Mutating a nanobody against a plasmid stabilization protein from Acidobacteriota

Target sequence: MRIRFLSLANREVDDAVQWYEAREEGLSREFLDELDRVVRLVRRYPFAGMQIEPDVRRFLFTRFPYSLIYGIDEETIVVIAVASQHREPTYWSDRI

Starting nanobody (VHH): EVQLVESGGGLVQAGGSLRLSCVASGITISNNFMAWYRQPPGNERDWVATIIPRHTLYADSVKGRFTVSRDNAKNTLYLQMNSLEPEDTATYYCWDYESDIWGQGTLVTVSS

Co-folded model of the target and the binder:
């Protein structure tokens, strides 16, 4: 399936990379590796994420306190958020 | 149709420089997550660098020697490679995160 990130989801990835780069050398790369792993799984198995709203699914990261928040629109996975677990669980709801 | 085409590879002596290009069509790369990878002869594909909108990340082995940039007007990703070493010999690939499309690769050979 195709994948597309909303602009705010792209910004969240960028912000996470900036955060981890400042904490420890190499962590930002590990974060991106984990994001890539999750995205590849969701591309192959679009329904693998836990359904949290009628058209919204969540897939947890294993190594970082983040989740991929996404929907499926025809043949495209739309990444709504790359959500830190430290934020309110539905803060992204205005993006739908 | 999304397509990525790498070019600029060739034979260069150790200590030399090359600039690789990756021309994209069918997508606009200006804000995409993109990466350079390389595959040394007989080895697995290794990560080289990733560019995201506000950051560029490099493998330790290339930090300070390689620079990624993009030219949005030409829809082109660049890899500037300086202070090349024989260990940099590989086929270099660009990759687009969203489309999961790889280029065909361009061969870089660094002789001693």
């Amino acid at each position: 399936m195709r994948i597309r990130f909303l602009s705010l989801a792209n910004r969240e990835v960028d912000d996470a990379v900036q955060w981890y780069e400042a904490r420890e050398e190499g962590l930002s790369r590990e974060f991106l590796d984990e994001l890539d792993r999750v995205v590849r799984l969701v591309r192959r198995y679009p329904f693998a994420g836990m359904q949290i709203e009628p058209d919204v699914r969540r897939f947890l990261f294993t190594r970082f306190p983040y989740s991929l928040i996404y929907g499926i629109d025809e043949e495209t996975i739309v990444v709504i958020a790359v959500a830190s677990q430290h934020r309110e669980p539905t803060y992204w709801s205005d993006r739908i | 149709e999304v397509q990525l085409v790498e070019s600029g590879g060739g034979l260069v002596q150790a200590g030399g420089s090359l600039r690789l290009s990756c021309v994209a069509s069918g997508i606009t790369i200006s804000n995409n997550f993109m990466a350079w990878y390389r595959q040394p002869p007989g080895n697995e594909r290794d990560w080289v660098a990733t560019i995201i909108p506000r950051h560029t990340l490099y493998a330790d082995s290339v930090k300070g020697r390689f620079t990624v940039s993009r030219d949005n007007a030409k829809n082109t990703l660049y890899l500037q490679m300086n202070s090349l070493e024989p260990e940099d010999t590989a086929t270099y690939y660009c990759w687009d995160y969203e489309s999961d499309i790889w280029g065909q690769g361009t061969l870089v050979t660094v002789s001693s």

The site on this plasmid stabilization protein is mostly helical, with a strand carrying Phe5 at one edge. The binder's CDR2 lies against target Asp14, Val17 and Leu32, CDR1 meets Asn10 and Val13, and CDR3 reaches Phe5, Asp36, Val39, Arg40 and Arg43. Numbering is sequential along each chain, with no antibody scheme.

The structures and binding effects here are a model's predictions, plausible perhaps, but never measured. Each trial starts from the best design so far, called the parent.

Trial 1 changes binder Phe33 to Tyr and Ser99 to Glu, and the variant is predicted to bind worse. In the parent, Phe33 rests against target Asn10 and Val13, while Ser99 only grazes Arg43. The variant cannot be placed reliably, and neither mutation can be singled out.

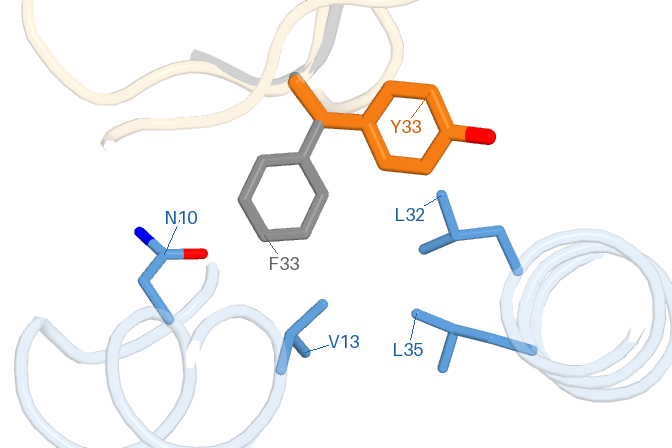
Binder Phe33 to Tyr, with the old side chain gray, the new one orange, and target Asn10, Val13, Leu32 and Leu35 blue. Dashes in these pictures mark polar contacts in a single prediction; only those that persist from model to model count as bonds in the text.

In trial 2, binder Pro53 to Asn with Leu57 to Ile is computed to be unfavorable. Pro53 has little contact, but Leu57 sits against target Val17, Ser28 and Leu32. Losing proline's rigidity or moving the leucine's branch point could disturb CDR2, though there is no dependable structure to check.

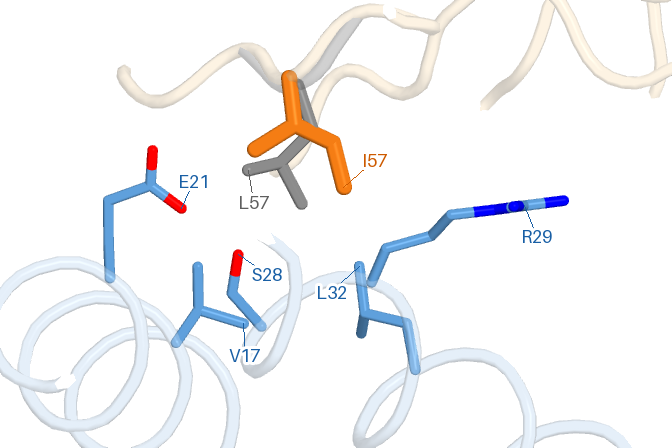
Binder Leu57 to Ile, overlaid on the parent's pose near target Val17, Ser28 and Leu32.

Trial 3, binder Glu98 to Asn, leaves predicted binding about the same, so the parent stays. Glu98 lies against target Phe5 and hydrogen bonds to its backbone, whereas the shorter Asn only brushes that strand. Binder His55 also loses its hydrogen bond to target Asp14. The glutamate's contacts appear dispensable.

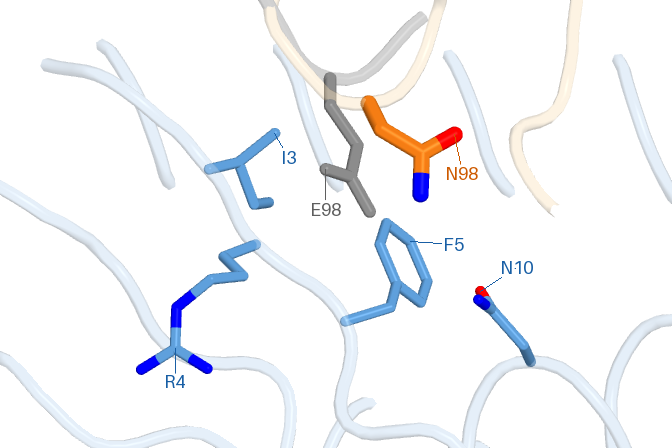
Binder Glu98 to Asn beside target Ile3, Arg4, Phe5 and Asn10.

Trial 4 pairs binder Leu57 to Tyr with Tyr97 to Pro and is predicted to bind far worse. Tyr97 normally covers target Phe5, Asp36 and Val39. Proline removes that ring and constrains the backbone, while a tyrosine at 57 might crowd target Val17 and Leu32. With the variant's position uncertain, both explanations are guesses.

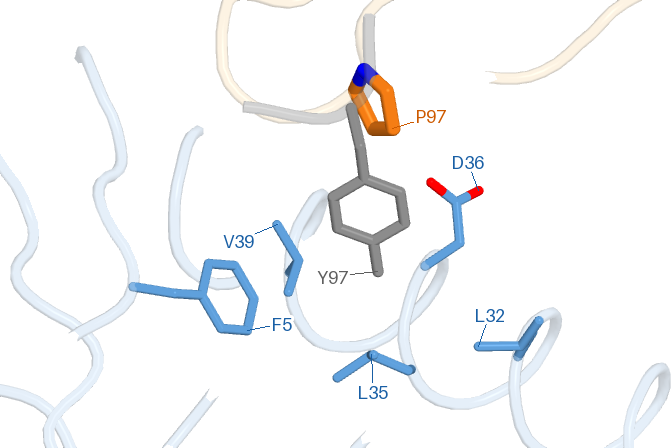
Binder Tyr97 to Pro, overlaid on the parent's pose near target Phe5, Asp36 and Val39.

Binder Ile52 to Tyr, alone in trial 5, is computed to be unfavorable. Isoleucine fits against target Asp14 and Val17, and a large ring may lack room there. No trustworthy arrangement emerges for the variant.

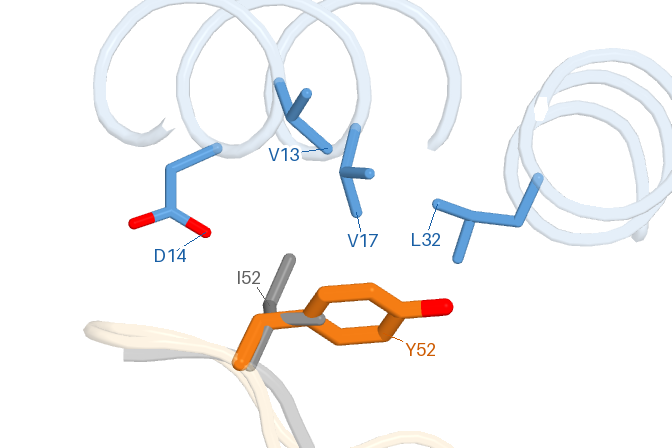
Binder Ile52 to Tyr among target Val13, Asp14, Val17 and Leu32.

Trial 6 takes binder Phe33 to Ile and Asp100 to Ser, giving worse predicted binding. It removes both the ring beside target Asn10 and Val13 and the charge that pairs with target Arg40. Either loss could matter, and the new contacts are unresolved.

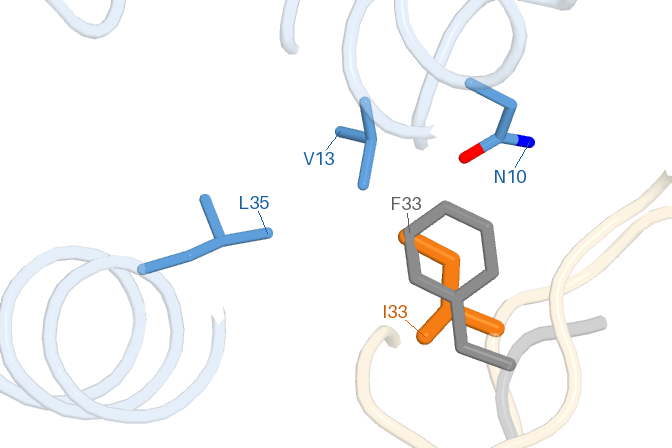
Binder Phe33 to Ile near target Asn10, Val13 and Leu35.

For trial 7, binder Arg54 to Phe plus Tyr97 to Val is computed to be roughly neutral and is not kept. Phe54 retains contact and a backbone hydrogen bond with target Asp14. It gives up salt bridges to target Asp14 and Asp15 but also removes a positive charge near Arg11, which may compensate. Val97 loses the tyrosine's packing, while its backbone gains a hydrogen bond to target Arg43.

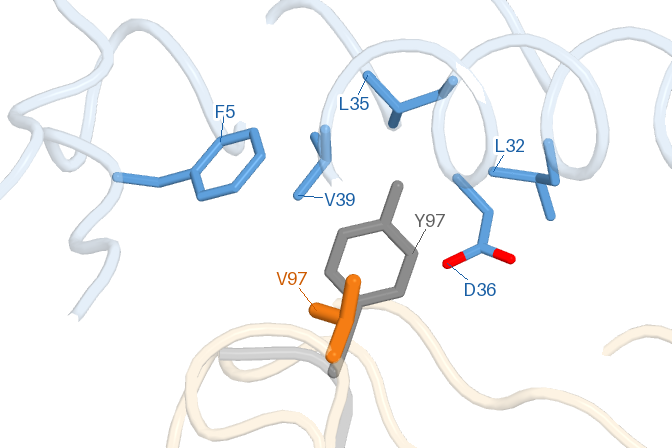
Binder Tyr97 to Val facing target Phe5, Asp36 and Val39.

Trial 8 combines binder Phe33 to Tyr with Glu98 to Asn; it is predicted to bind better and becomes the parent. Tyr33 keeps target Val13, adds Phe5 and hydrogen bonds to Asn10, a mixed environment that suits a ring with a polar tip. Asn98 forms a backbone-to-backbone hydrogen bond with target Ile3. Binder Pro53 and Trp95 now meet target Asn10 and Arg40 respectively, although His55 loses its bond to Asp14. Since Asn98 alone is neutral, Tyr33 seems to help in its company.

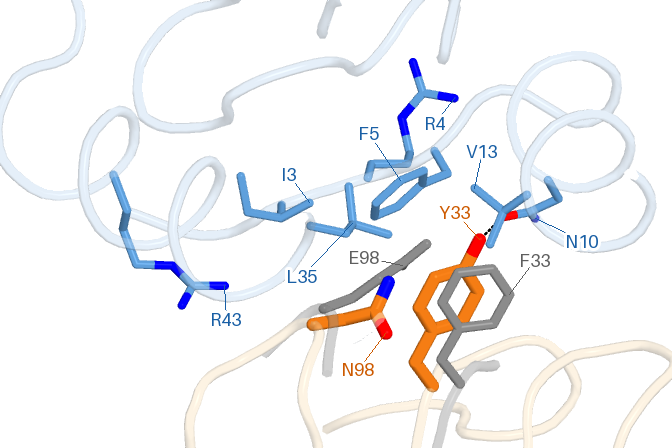
Binder Phe33 to Tyr and Glu98 to Asn with target Ile3, Phe5, Asn10 and Val13.

Trial 9, binder Ser99 to Glu, is computed to be favorable and is carried forward. Serine hardly reaches target Arg2, but the longer, negative glutamate lies along it and forms a salt bridge. This new parent differs from the trial 1 variant only by Asn98, suggesting that position 98 determines whether Tyr33 and Glu99 pay off together.

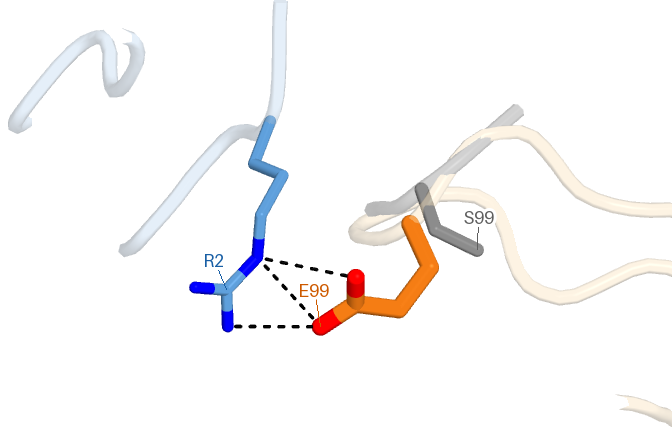
Binder Ser99 to Glu next to target Arg2.

With binder Pro53 to Leu, trial 10 is predicted to bind much worse. Leucine keeps the contact with target Asn10 and adds Asp14, and binder His55 regains its hydrogen bond, while Leu57 leaves target Ser28. These contacts do not explain the drop. Proline may be holding CDR2 in shape.

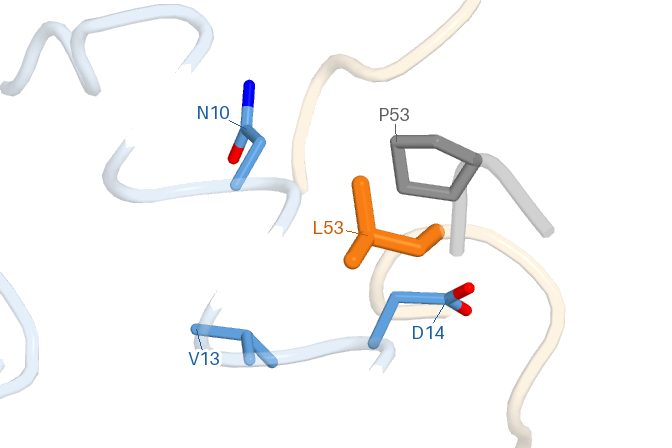
Binder Pro53 to Leu near target Asn10, Val13 and Asp14.

Trial 11 changes binder Asn31 to Asp, which is computed to be strongly unfavorable. Asn31 only skims target Asn10, and the variant has no reliable placement, so contacts give no answer. The two side chains are similar in size, which points to the added charge or the lost amide donor.

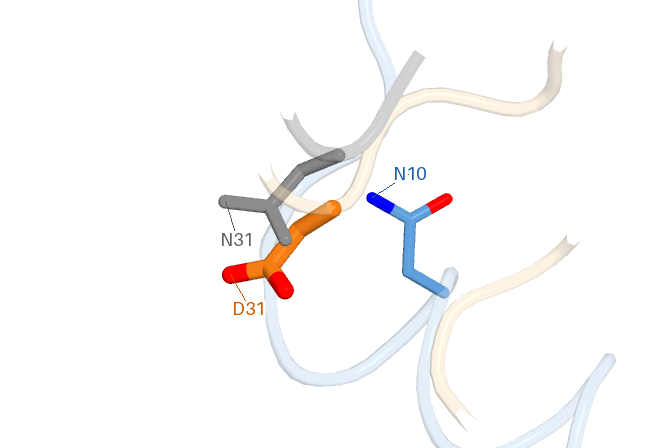
Binder Asn31 to Asp beside target Asn10.

In trial 12, binder Tyr33 to His makes predicted binding far worse. Histidine still touches target Phe5 and Val13 and hydrogen bonds to Asn10, so local contacts say little. Elsewhere, binder Tyr97 gains target Leu35, but Asn98 loses its bond to the Ile3 backbone, another hint that binder positions 33 and 98 are coupled.

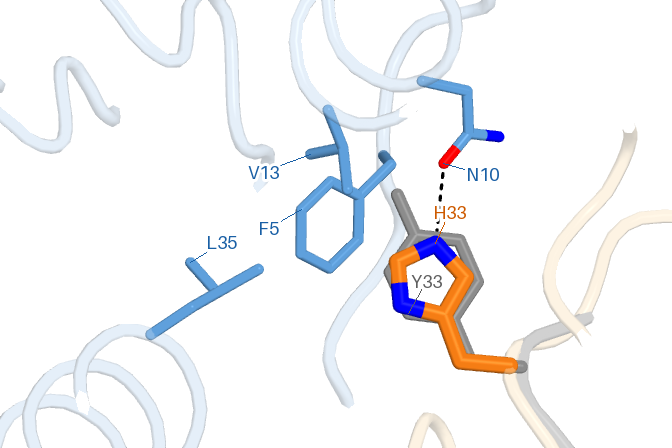
Binder Tyr33 to His among target Phe5, Asn10, Val13 and Leu35.

Trial 13, binder Tyr97 to Val with Asp100 to Tyr, is computed to be highly unfavorable. It removes the ring covering target Phe5, Asp36 and Val39 and the acid beside Arg43, leaving no credible pose. Val97 is tolerated in trial 7, which casts suspicion on Tyr100, but both the parent and the accompanying mutation differ there.

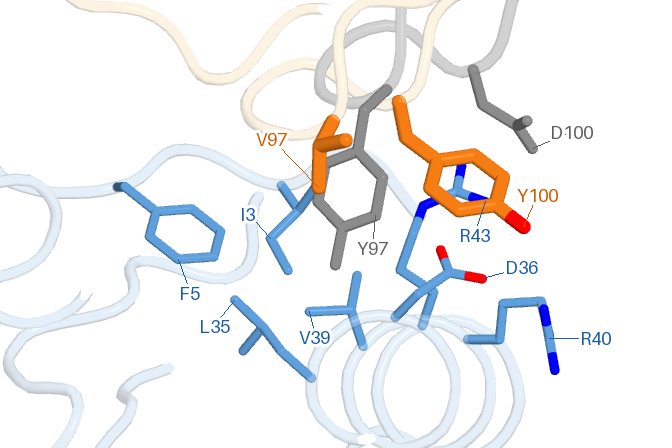
Binder Tyr97 to Val and Asp100 to Tyr near target Phe5, Asp36, Val39 and Arg43.

Binder Trp95 to Ser, in trial 14, is predicted to bind far worse. Tryptophan leans on target Arg40, and serine is probably too short to engage that part of the helix, although the variant's geometry is uncertain.

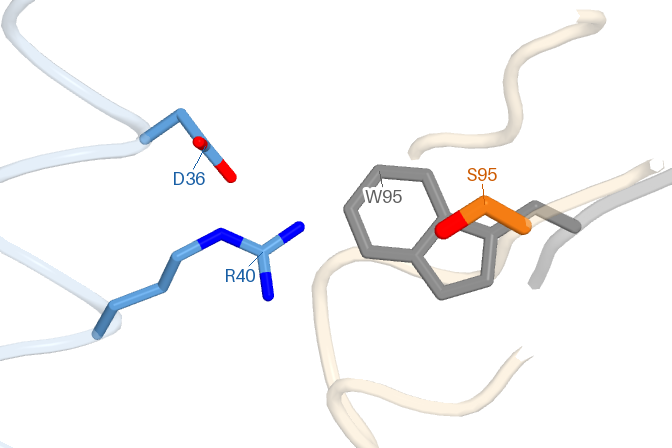
Binder Trp95 to Ser opposite target Asp36 and Arg40.

Trial 15 introduces binder Ile52 to Val and Arg54 to Tyr, a pair computed to be very unfavorable. It trims the side chain against target Asp14 and Val17 and removes the salt bridge to Asp14. Without a dependable pose or single mutants, the effects cannot be separated.

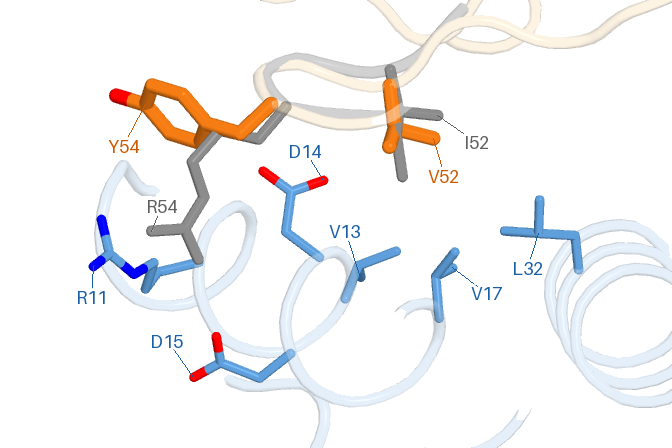
Binder Ile52 to Val and Arg54 to Tyr near target Arg11, Asp14 and Val17.

Changing binder His55 to Lys and Leu57 to Val in trial 16 gives much worse predicted binding. Lys55 keeps target Val17 and Gln18 but loses Asp14, and Val57 keeps Arg29 and Leu32 but loses Ser28. New contacts from binder Thr50 to target Leu32 and from Ile52 to Val13 apparently fail to compensate.

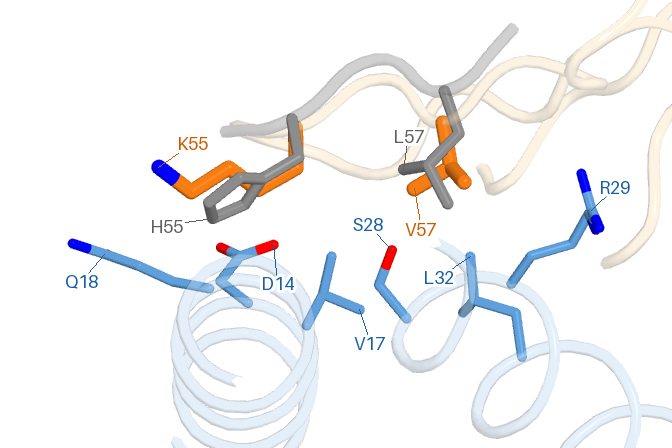
Binder His55 to Lys and Leu57 to Val with target Asp14, Val17, Ser28 and Leu32.

Trial 17, binder Trp95 to Glu, is predicted to bind better and becomes the parent. Contact with target Arg40 gives way to a salt bridge with Arg43, and the nanobody shifts. Binder Thr50 gains target Asp36, while His55 reaches Leu32 and bonds to Asp14 again. In exchange, binder Tyr33, Trp47 and Ile52 lose target Val13, Arg29 and Asp14 respectively. Taken with the serine result, this suggests position 95 needs to engage one of the arginines, by ring or by charge.

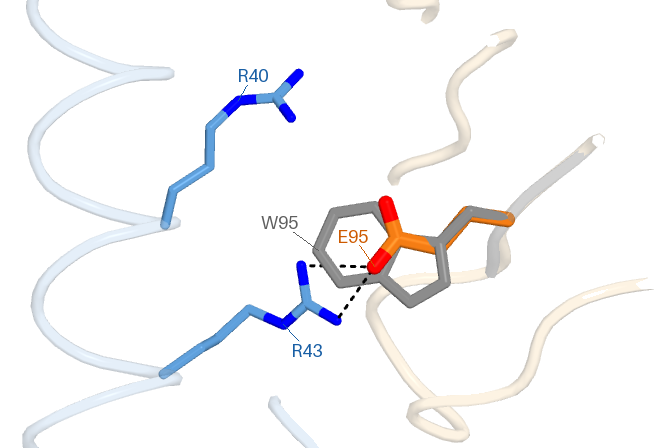
Binder Trp95 to Glu near target Arg40 and Arg43, with the old binder overlaid on the new pose.

In trial 18, binder Tyr33 to Met plus Asp100 to Phe is computed to be strongly unfavorable. In this parent, Asp100 hydrogen bonds to the backbone of target Met1, touches Arg2 and pairs with Arg43. Phenylalanine's side chain offers no such polar chemistry, and methionine removes the ring against target Phe5. Either could be responsible, as the variant cannot be positioned with confidence.

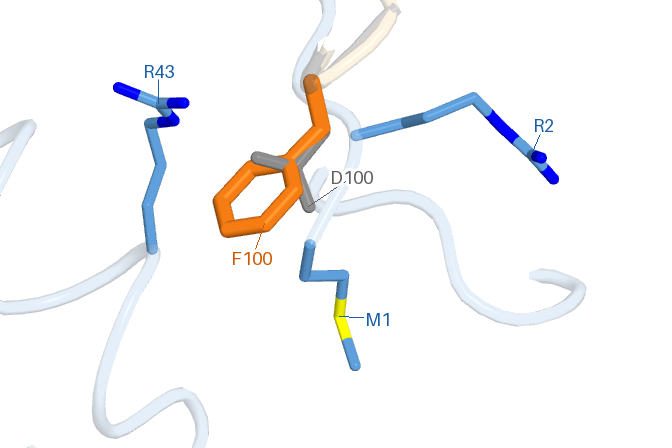
Binder Asp100 to Phe, overlaid on the parent's pose near target Met1, Arg2 and Arg43.

Trial 19 changes binder Tyr33 to Lys and Tyr97 to Arg and is predicted to bind far worse. The nanobody moves, both new residues form salt bridges with target Asp36, and Arg97 also pairs with target Asp33. The tyrosines' contacts with target Phe5, Val39, Arg40 and Arg43 disappear, as does the bond from binder His55 to target Asp14. Charged groups are costly to strip of water, so the bridges may not repay the lost packing.

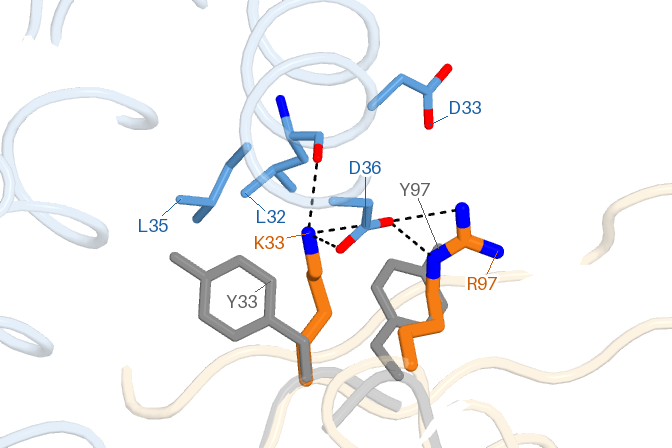
Binder Tyr33 to Lys and Tyr97 to Arg near target Leu32, Asp33 and Asp36, with the old binder overlaid on the new pose.

The best design overall comes from trial 17 and carries Phe33 to Tyr, Trp95 to Glu, Glu98 to Asn and Ser99 to Glu. It is predicted to bind far better than the start, with moderate confidence in the modelled interface.

Final sequence: EVQLVESGGGLVQAGGSLRLSCVASGITISNNYMAWYRQPPGNERDWVATIIPRHTLYADSVKGRFTVSRDNAKNTLYLQMNSLEPEDTATYYCEDYNEDIWGQGTLVTVSS

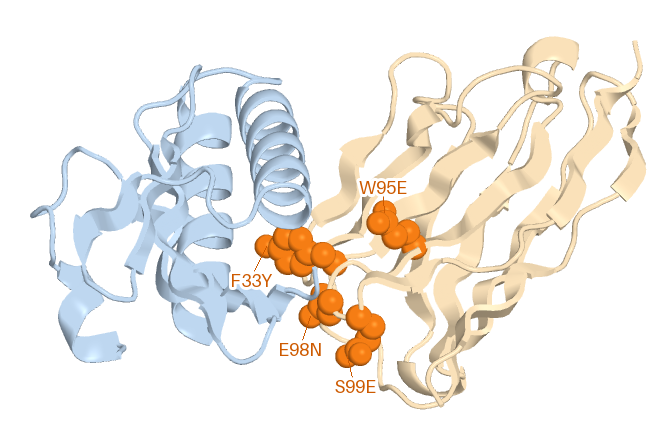
The final complex, with the target pale blue, the binder pale orange and the mutated side chains as orange spheres.

For this target, the predictions favor acidic CDR3 residues facing the arginines. Binder Glu95 and Asp100 pair with target Arg43, and Glu99 helps when introduced, though its bridge to Arg2 is not among the final contacts. They also favor binder Tyr33 against target Phe5, together with Asn98 at the Ile3 backbone. Binder Tyr97 covers target Val39, Arg40 and Arg43, although valine is tolerated there in one pairing.

In CDR2, the predictions support keeping the original residues: polar Thr50 at target Asp36, Arg54 and His55 at Asp14, and hydrophobic Leu57 on Leu32. In the binder, they argue against Asp at 31, His at 33, a bulky ring at 52, replacing Pro53, a short side chain at 95, and trading both interface tyrosines for positive charges.